The target is the UPF0235 protein Metev_0115 from Methanosarcinaceae.

Target sequence: MSLEDAVRKSDNLVVIDISVTPNSKTINVPDNYNQWRNRIEVKLTQKAESGKANNQLIENFSEFFGVNKSSIKITSGEKSSQKSVSVKGLSYDDAVSILKSGLNDLNDL

Starting minibinder sequence: SLIDRIENVIEQLEELFQEVEDEEMKRLVISMINYFKDQLEYLKEQQENGEEDDWSIEELEKDVKEAEEFIKEMMKELKKSQ

Modelled complex:
């Protein structure tokens, strides 16, 4: 399993499978690739309550991928650490490339 | 408790990591260790603060059970090769 398998094309968007850890000390989007669960790991500082972590997730994905917040939706797992996120206006290849670059930057400093 | 089970899973995965020779299996085990350490930290912070959250723990409980089964199978395989 590799990072490419956590991203899939669906209609006019890509879907990214993630695992969110809320209430962390730092925001890490992305934080790591979980090969065991085939998910992109994400750390958020907001709590898993009243949509706070979910809103922070959308905001940080918007910034990370360079797309409008309206292009991002949580399509699965709204009340779970294991979520799927759809992103419109992003190709499969760009999503994979951007995710790989973000994970390499964490390791190469 | 769930916290106790996760602590045990992490300890056993760290032992497994030292015994496994296959590099792809080592990377998988590291992924499991990192995942469970993050979940453990989160659960301990919830317990200390007395906070409830909106997210279900059912998936985490399933992950713990699956990790326990994985560890049993891998330890069994390592004994056969030794």
């Amino acid at each position: 399993m590799s990072l490419e398998d956590a991203v899939r094309k669906s209609d006019n968007l890509v879907v990214i499978d993630i695992s969110v850890t809320p209430n962390s000390k730092t925001i890490n989007v992305p934080d790591n690739y979980n090969q065991w669960r085939n998910r992109i790991e994400v750390k958020l500082t907001q709590k898993a309550e009243s949509g706070k972590a979910n809103n922070q997730l959308i905001e940080n994905f918007s910034e990370f991928f360079g797309v409008n917040k309206s292009s991002i939706k949580i399509t699965s797992g709204e009340k779970s650490s294991q979520k799927s996120v759809s992103v419109k206006g992003l190709s499969y290849d760009d999503a994979v490339s951007i995710l790989k670059s973000g994970l390499n930057d964490l390791n190469d400093l | 408790s769930l916290i106790d089970r996760i602590e045990n899973v992490i300890e056993q995965l760290e032992e497994l990591f030292q015994e496994v020779e296959d590099e792809e299996m080592k990377r998988l085990v590291i992924s499991m260790i990192n995942y469970f350490k993050d979940q453990l930290e989160y659960l301990k912070e919830q317990q200390e603060n007395g906070e409830e959250d909106d997210w279900s723990i059912e998936e985490l409980e399933k992950d713990v059970k699956e990790a326990e089964e994985f560890i049993k199978e891998m330890m069994k395989e390592l004994k056969k090769s030794q």

All structures and binding outcomes here are computed predictions, not measurements.

Q: Consider the binder substitutions Asn34→Arg and Glu45→Arg, where the old residues only graze target Asn32 and Asn23, respectively. Do they raise, lower, or preserve predicted binding?

A: They raise it, and both are kept. Arg34 rests against target Asn32, hydrogen-bonds to the target's Tyr33 backbone and forms a salt bridge with its Glu41. Arg45 bonds to the backbone of target Asn23. Longer reach probably helps, although Arg45 lies near the target's like-charged Lys25.

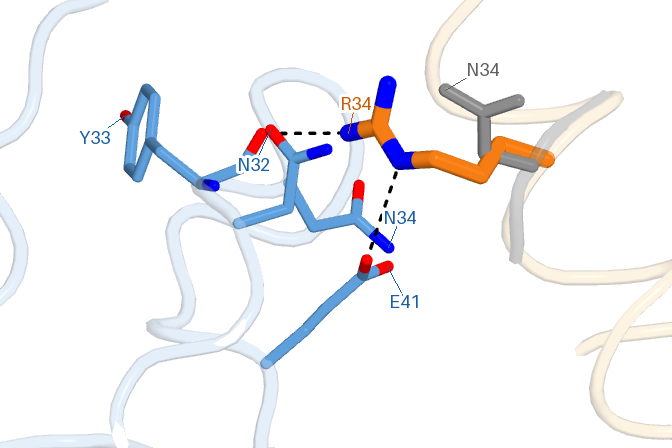
Asn34→Arg, with the old side chain gray, the new one orange, and target Asn32, Tyr33 and Glu41 blue. These views use one predicted model apiece and draw its polar contacts as dashes; some don't hold up in repeat predictions, and the text doesn't count them.

Q: Binder Tyr42 lies against target Pro22 and Asn23, and binder Ser56 shares a backbone hydrogen bond with target Lys79. What is your best estimate: do Tyr42→Phe and Ser56→Met strengthen, weaken or preserve binding?

A: They preserve it, by this prediction, and neither is kept. Phe42 retains the ring's packing and Met56 reaches target Pro22, but lost contacts with target Ala48 and Glu49 may offset any gain.

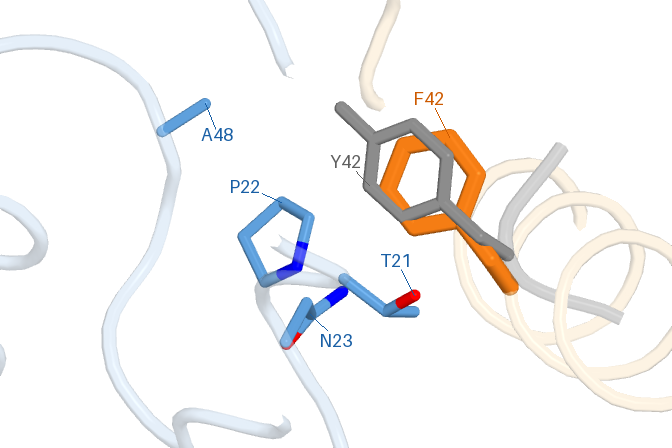
Tyr42→Phe beside target Pro22 and Asn23.

Q: Binder Arg45 bonds to the target's Asn23 backbone, and binder Glu66 pairs with target Arg37. Is the Arg45→Glu, Glu66→Lys mutant predicted to improve on the best design so far?

A: No, it is a large step backward and is discarded. Glu45 trades the backbone bond for a salt bridge with target Lys25, while Lys66 puts positive charge beside target Arg37. That repulsion and the lost bonds plausibly outweigh the new bridge.

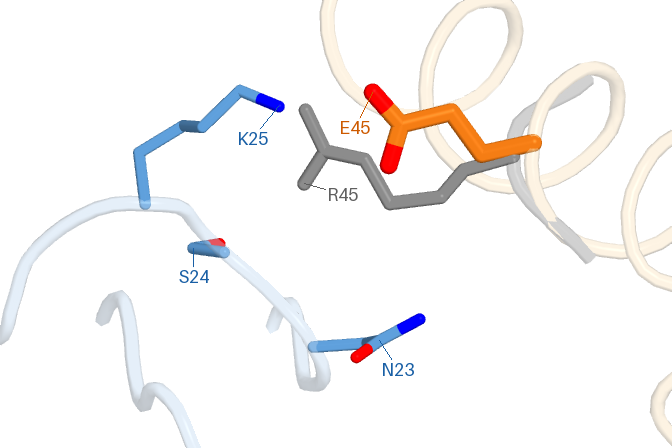
Arg45→Glu beside target Asn23 and Lys25.

Q: Consider Met32→Trp and Tyr35→Phe, at two positions in binder helix 2 that press against target Trp36. Do they raise, lower, or preserve predicted binding?

A: They lower it sharply and are dropped. Trp32 contacts target Trp36 and Arg37, but binder Phe35, Phe36 and Ala67 lose their hold on that tryptophan. The bulkier residue 32 may disrupt the cluster around it.

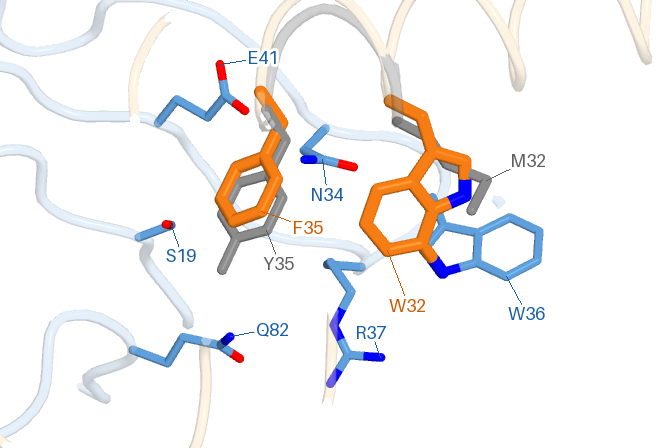
Met32→Trp and Tyr35→Phe around target Trp36 and Arg37.

Q: Glu51, in a binder loop, pairs with target Lys47, while binder Asp54 touches target Glu49 and bonds to the target backbone at Ala48 and Ser50. Would you estimate that Glu51→Gln and Asp54→Arg strengthen, weaken or preserve binding?

A: They preserve it, as modelled, and are not adopted. Gln51 hydrogen-bonds to target Lys47, and Arg54 gives up the backbone bonds for a salt bridge with target Glu49, apparently an even exchange.

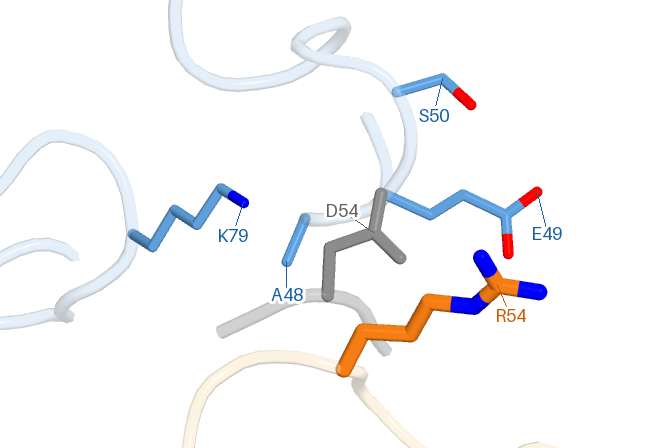
Asp54→Arg beside target Ala48, Glu49 and Ser50.

Q: Binder Tyr35 contacts target Trp36, binder Asp38 pairs with target Lys43, and binder Trp55 nestles among target residues including Pro22, Ala48 and Lys79. Is Tyr35→Phe with Asp38→Asn and Trp55→Gln predicted to be an improvement?

A: No, it is a major setback, and none is kept. Phe35 still meets target Trp36, but Asn38 and Gln55 hardly reach the target. Losing a salt bridge and broad packing together may be too costly.

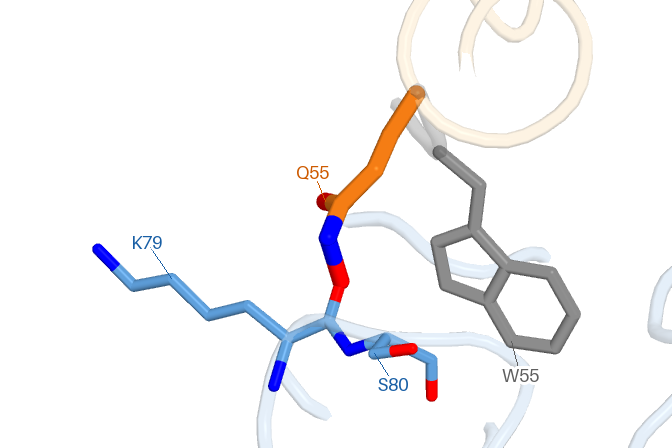
Trp55→Gln near target Lys79 and Ser80, with the old binder overlaid on the new pose.

Q: Consider Leu28→Asp and Asp38→Ser, where the binder's leucine leans on target Trp36 and its aspartate pairs with target Lys43. Do they raise, lower, or preserve predicted binding?

A: They lower it and are discarded. Asp28 hydrogen-bonds to target Gln35, while Ser38 only brushes target Thr21 and Lys43. One new bond probably cannot repay the lost hydrophobic contact and salt bridge.

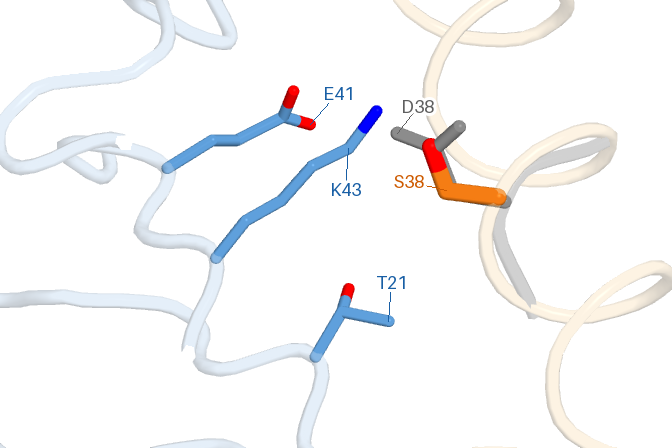
Asp38→Ser near target Thr21, Glu41 and Lys43.

Q: In binder helix 3, Ser56 bonds to the target's Lys79 backbone. Binder Asp63 touches target Trp36, pairs with target Arg37 and bonds to target Gln82. By your estimate, do Ser56→Asn and Asp63→Gln strengthen, weaken or preserve binding?

A: They preserve it, by this prediction, and are set aside. Asn56 makes no lasting contact, and Gln63 lies against target Trp36 and Arg37. Binder Glu59 picks up a salt bridge to that arginine, which may compensate.

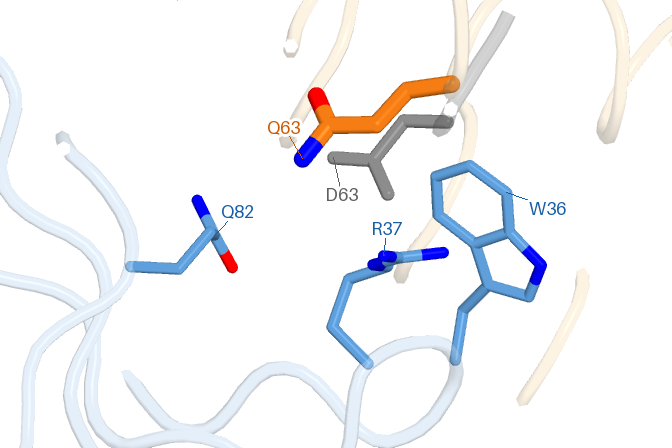
Asp63→Gln beside target Trp36, Arg37 and Gln82.

Q: Binder Gln39 scarcely reaches target Thr21, and binder Glu66 pairs with target Arg37. Is the Gln39→Arg, Glu66→Asp mutant predicted to improve on the best design so far?

A: Yes, it is an improvement, and both carry forward. Arg39 hydrogen-bonds to the target's Ser19, Thr21, Ser81 and Val20 backbone, while Asp66 keeps the salt bridge. Arginine's several donors seem suited to this oxygen-rich patch, though neither substitution is tested alone.

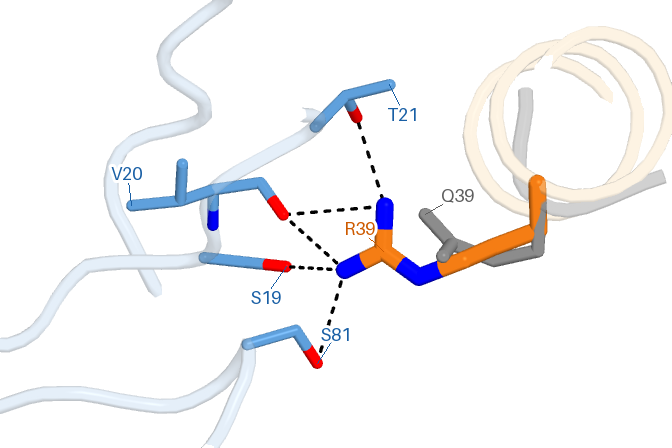
Gln39→Arg among target Ser19, Val20, Thr21 and Ser81.

Q: Consider Arg34→Thr, Asp63→Trp and Ala67→Leu. Binder Arg34 rests on target Asn32, binder Asp63 engages target Trp36, Arg37 and Gln82, and binder Ala67 adjoins target Trp36. Does the trio raise, lower, or preserve predicted binding?

A: It lowers it greatly and is dropped. Thr34 only skims target Glu41. Trp63 and Leu67 keep their neighbours, but position 63 loses its salt bridge and hydrogen bond. Those losses, or crowding, could be responsible.

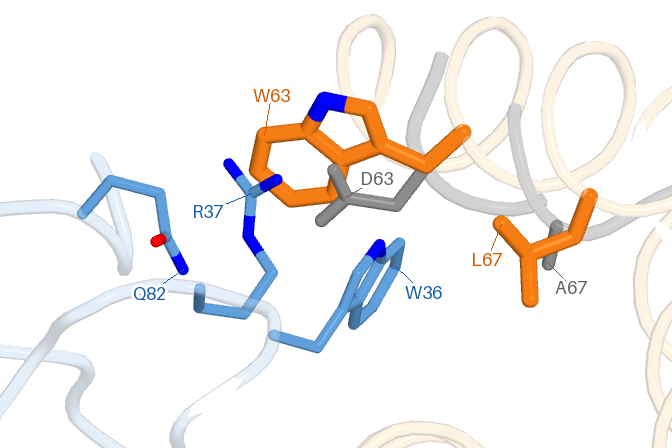
Asp63→Trp and Ala67→Leu around target Trp36, Arg37 and Gln82.

Q: Binder Met32 and Tyr35 contact target Trp36, and binder Asp54 holds target residues Ala48 to Ser50. Would you expect Met32→Phe, Tyr35→Val and Asp54→Asn to strengthen, weaken or preserve binding?

A: They weaken it severely, as modelled, and none is retained. Phe32 stays on target Trp36, but Val35 meets target Asn34 and Glu41 instead, and Asn54 disengages. Binder Phe36 also leaves the tryptophan, again suggesting a disturbed cluster.

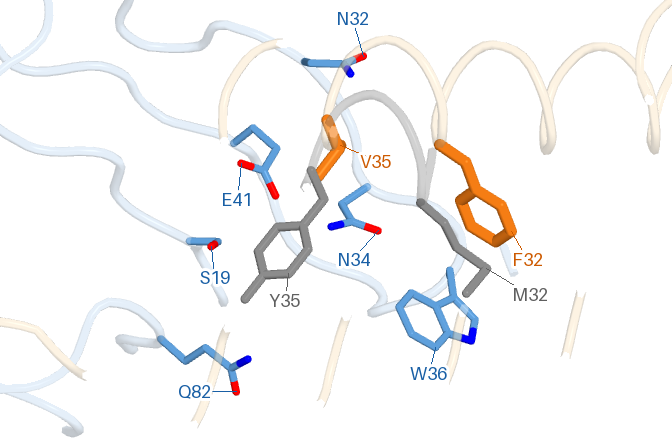
Met32→Phe and Tyr35→Val near target Asn34, Trp36 and Glu41.

Q: Binder Leu28 touches target Trp36, while binder Glu59 bonds to target Ser80 and lies against target Gln82. Is Leu28→Arg with Glu59→Asp predicted to be an improvement?

A: No, it is roughly equal and is not kept. Both new residues reproduce the old contacts, with arginine's hydrocarbon stem presumably standing in for leucine.

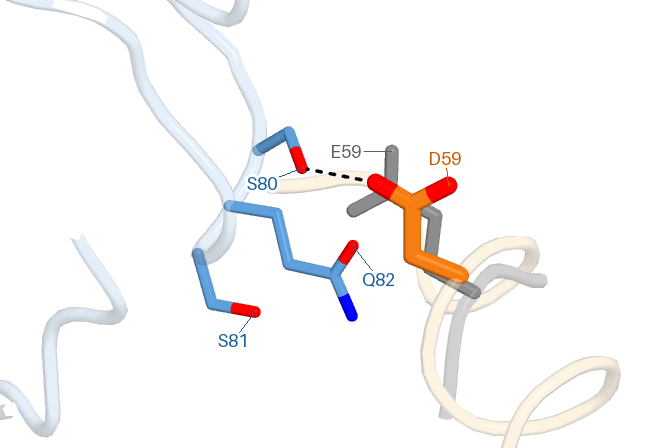
Glu59→Asp beside target Ser80, Ser81 and Gln82.

Q: Consider Glu24→Arg and Asp63→Thr. Binder Glu24 grazes target Met1 and Gln35, and binder Asp63 engages target Trp36, Arg37 and Gln82. Do they raise, lower, or preserve predicted binding?

A: They lower it steeply and are discarded. Arg24 only brushes target Gln35, and Thr63 retains just the tryptophan contact. The unreplaced salt bridge and hydrogen bond are a plausible cause.

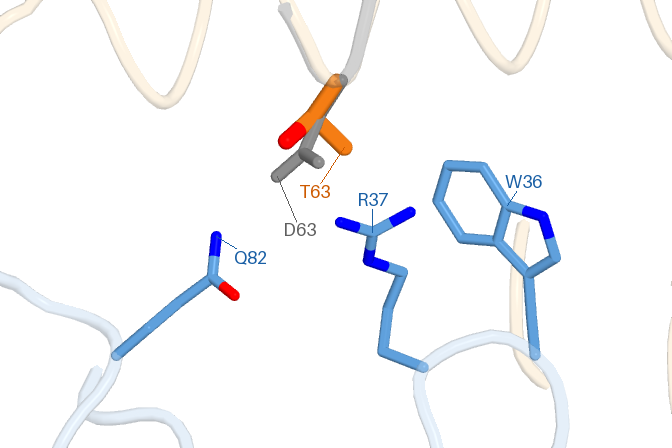
Asp63→Thr near target Trp36, Arg37 and Gln82.

Q: Binder Glu24 skims target Met1 and Gln35, binder Asp38 pairs with target Lys43 near the target's like-charged Asp31, and binder Ser56 bonds to the target's Lys79 backbone. What is your best estimate: do Glu24→Tyr, Asp38→Thr and Ser56→Met strengthen, weaken or preserve binding?

A: They strengthen it, by this prediction, and all are kept. Tyr24 hydrogen-bonds with target Met1 and Gln35, Thr38 meets target Thr21, and Met56 lies against target Pro22 and Ser81. Binder Gln46 also bonds to target Asn23. Added contact and less repulsion may together outweigh bonds lost at target Lys43, Ala48, Ser50 and Lys79.

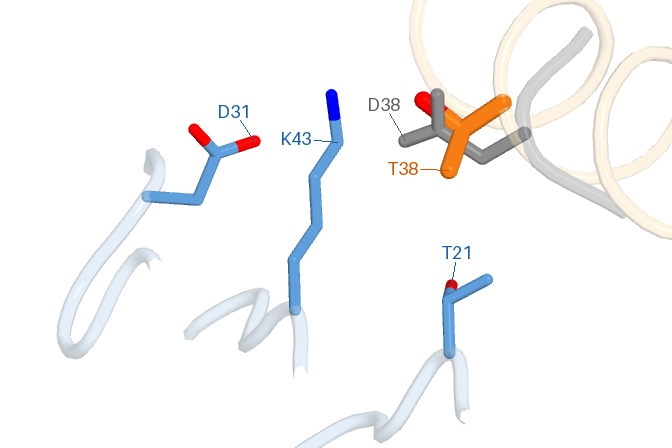
Asp38→Thr near target Thr21, Asp31 and Lys43.

Q: Binder Tyr35 sits against target Trp36, and binder Tyr42 against target Thr21 and Pro22. Is the Tyr35→Phe, Tyr42→Phe mutant predicted to improve on the best design so far?

A: No, it is about level and is set aside. Both rings keep their partners, and Phe42 adds target Asn23, suggesting that the rings matter more than their hydroxyls.

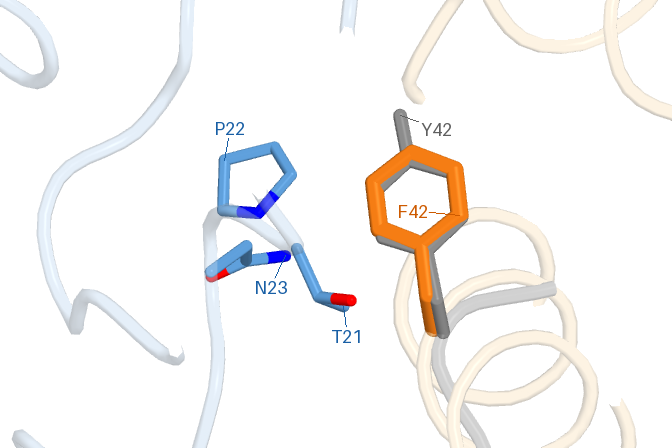
Tyr42→Phe beside target Thr21, Pro22 and Asn23.

Q: Consider Tyr35→His and Glu59→Pro, where the binder's tyrosine touches target Trp36 and its glutamate bonds to target Ser80 and Ser81. Do they raise, lower, or preserve predicted binding?

A: They preserve it and are not adopted. His35 stays on target Trp36 and bonds to target Asn34, while Pro59 contacts target Gln82. These contacts, plus a salt bridge from binder Arg39 to target Glu41, may balance the lost serine bonds.

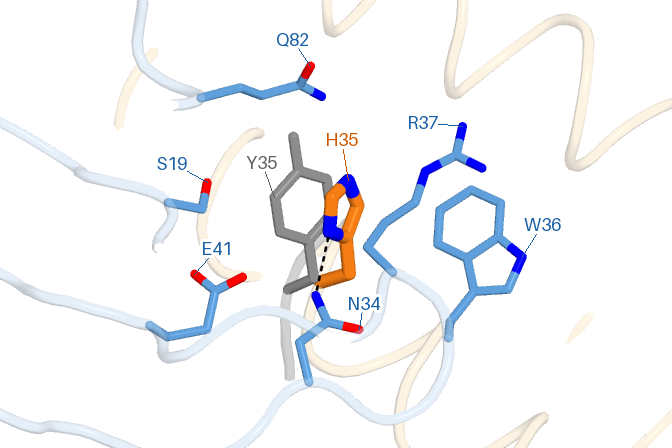
Tyr35→His near target Asn34 and Trp36.

Q: Binder Tyr42 contacts target Thr21 and Pro22. Binder Trp55 covers target Ala48 and Lys79 to Ser81, and bonds to target Glu49. Would you estimate that Tyr42→Phe and Trp55→Gln strengthen, weaken or preserve binding?

A: They preserve it, as computed, and neither is kept. Phe42 maintains the packing, while Gln55 only grazes target Lys79 and Ser80. Perhaps neighbouring binder Met56 now makes the tryptophan dispensable.

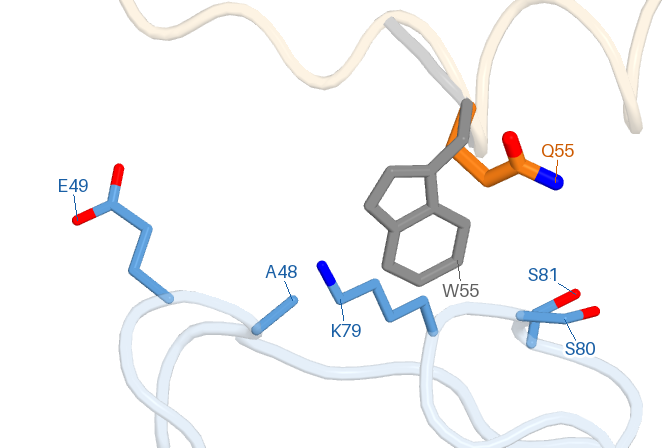
Trp55→Gln near target Ala48, Glu49 and Lys79.

Q: Binder Tyr35 still meets target Trp36, and binder Trp55 still engages target Ala48, Glu49 and Lys79 to Ser81. Is Tyr35→Phe with Trp55→Gln predicted to be an improvement?

A: Yes, and both carry forward. Phe35 stays on target Trp36, while Gln55 makes only glancing contact, so the contacts do not explain the gain. The same pair fares far worse alongside Asp38→Asn in an earlier design, suggesting that context matters.

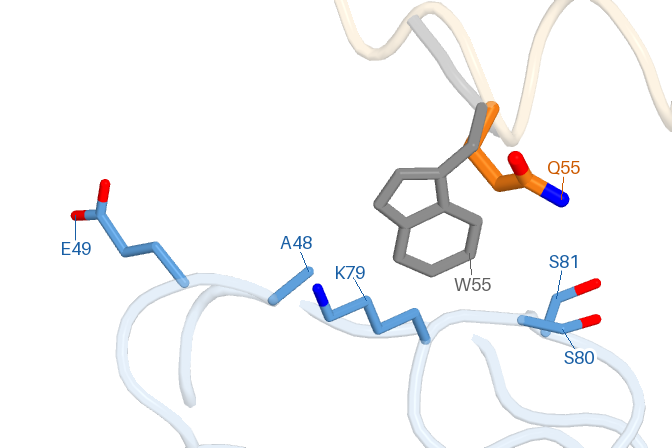
Trp55→Gln beside target Lys79, Ser80 and Ser81.

Q: Consider Ser31→Asn and Glu59→Tyr. Binder Ser31 fits against target Asn34 and Gln35, bonding to the latter's backbone, and binder Glu59 bonds to target Ser80 and Ser81. Do they raise, lower, or preserve predicted binding?

A: They lower it sharply and are dropped. Asn31 swaps the backbone bond for one to target Asn107. Tyr59 bonds to target Ser80 and touches target Gln82, but neither it nor binder Arg39 now bonds to target Ser81. The larger side chains may upset these polar networks.

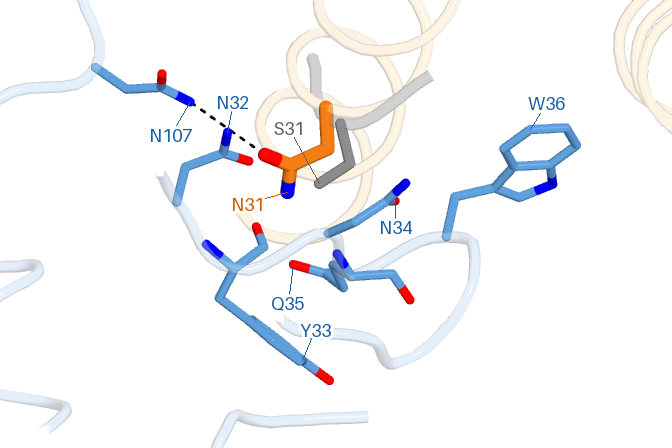
Ser31→Asn near target Asn34, Gln35 and Asn107.

The best design overall carries Glu24→Tyr, Asn34→Arg, Tyr35→Phe, Asp38→Thr, Gln39→Arg, Glu45→Arg, Trp55→Gln, Ser56→Met and Glu66→Asp. It is predicted to bind far better than the start, with a confidently modelled interface.

Final sequence: SLIDRIENVIEQLEELFQEVEDEYMKRLVISMIRFFKTRLEYLKRQQENGEEDDQMIEELEKDVKDAEEFIKEMMKELKKSQ

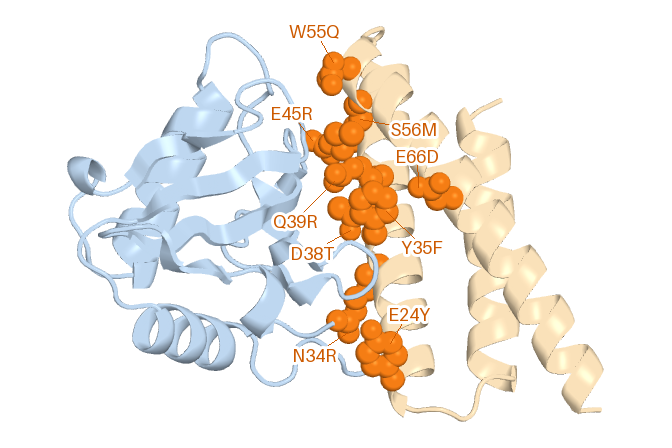
The final complex, with the target pale blue, the binder pale orange and side chains that differ from the start as orange spheres.

The predictions favor a binder whose helices 2 and 3 surround target Trp36, here using binder Leu28, Met32, Phe35, Phe36 and Ala67. An aromatic ring suits binder position 35, and a small serine at 31 fits the adjacent target backbone. Acidic residues at binder positions 63 and 66 complement target Arg37, although glutamine at 63 is tolerated in a mutant where another acid steps in.

Along target Ser19 to Asn23, the favored binder offers threonine at 38, an aromatic ring at 42 and hydrogen-bonding arginines at 39 and 45. Binder Met56 and Glu59 meet target Ser81, binder Tyr24 reaches target Met1 and Gln35, and binder Glu51 pairs with target Lys47. Binder Arg34 ends without a steady contact, and position 55 no longer needs tryptophan.

Because every mutant combines substitutions, individual blame is uncertain. Still, the predictions favor avoiding large aromatics at binder position 32, valine at 35, aspartate at 28, threonine or tryptophan at 63, positive charge at 66, and enlarging Ser31 and Glu59 together.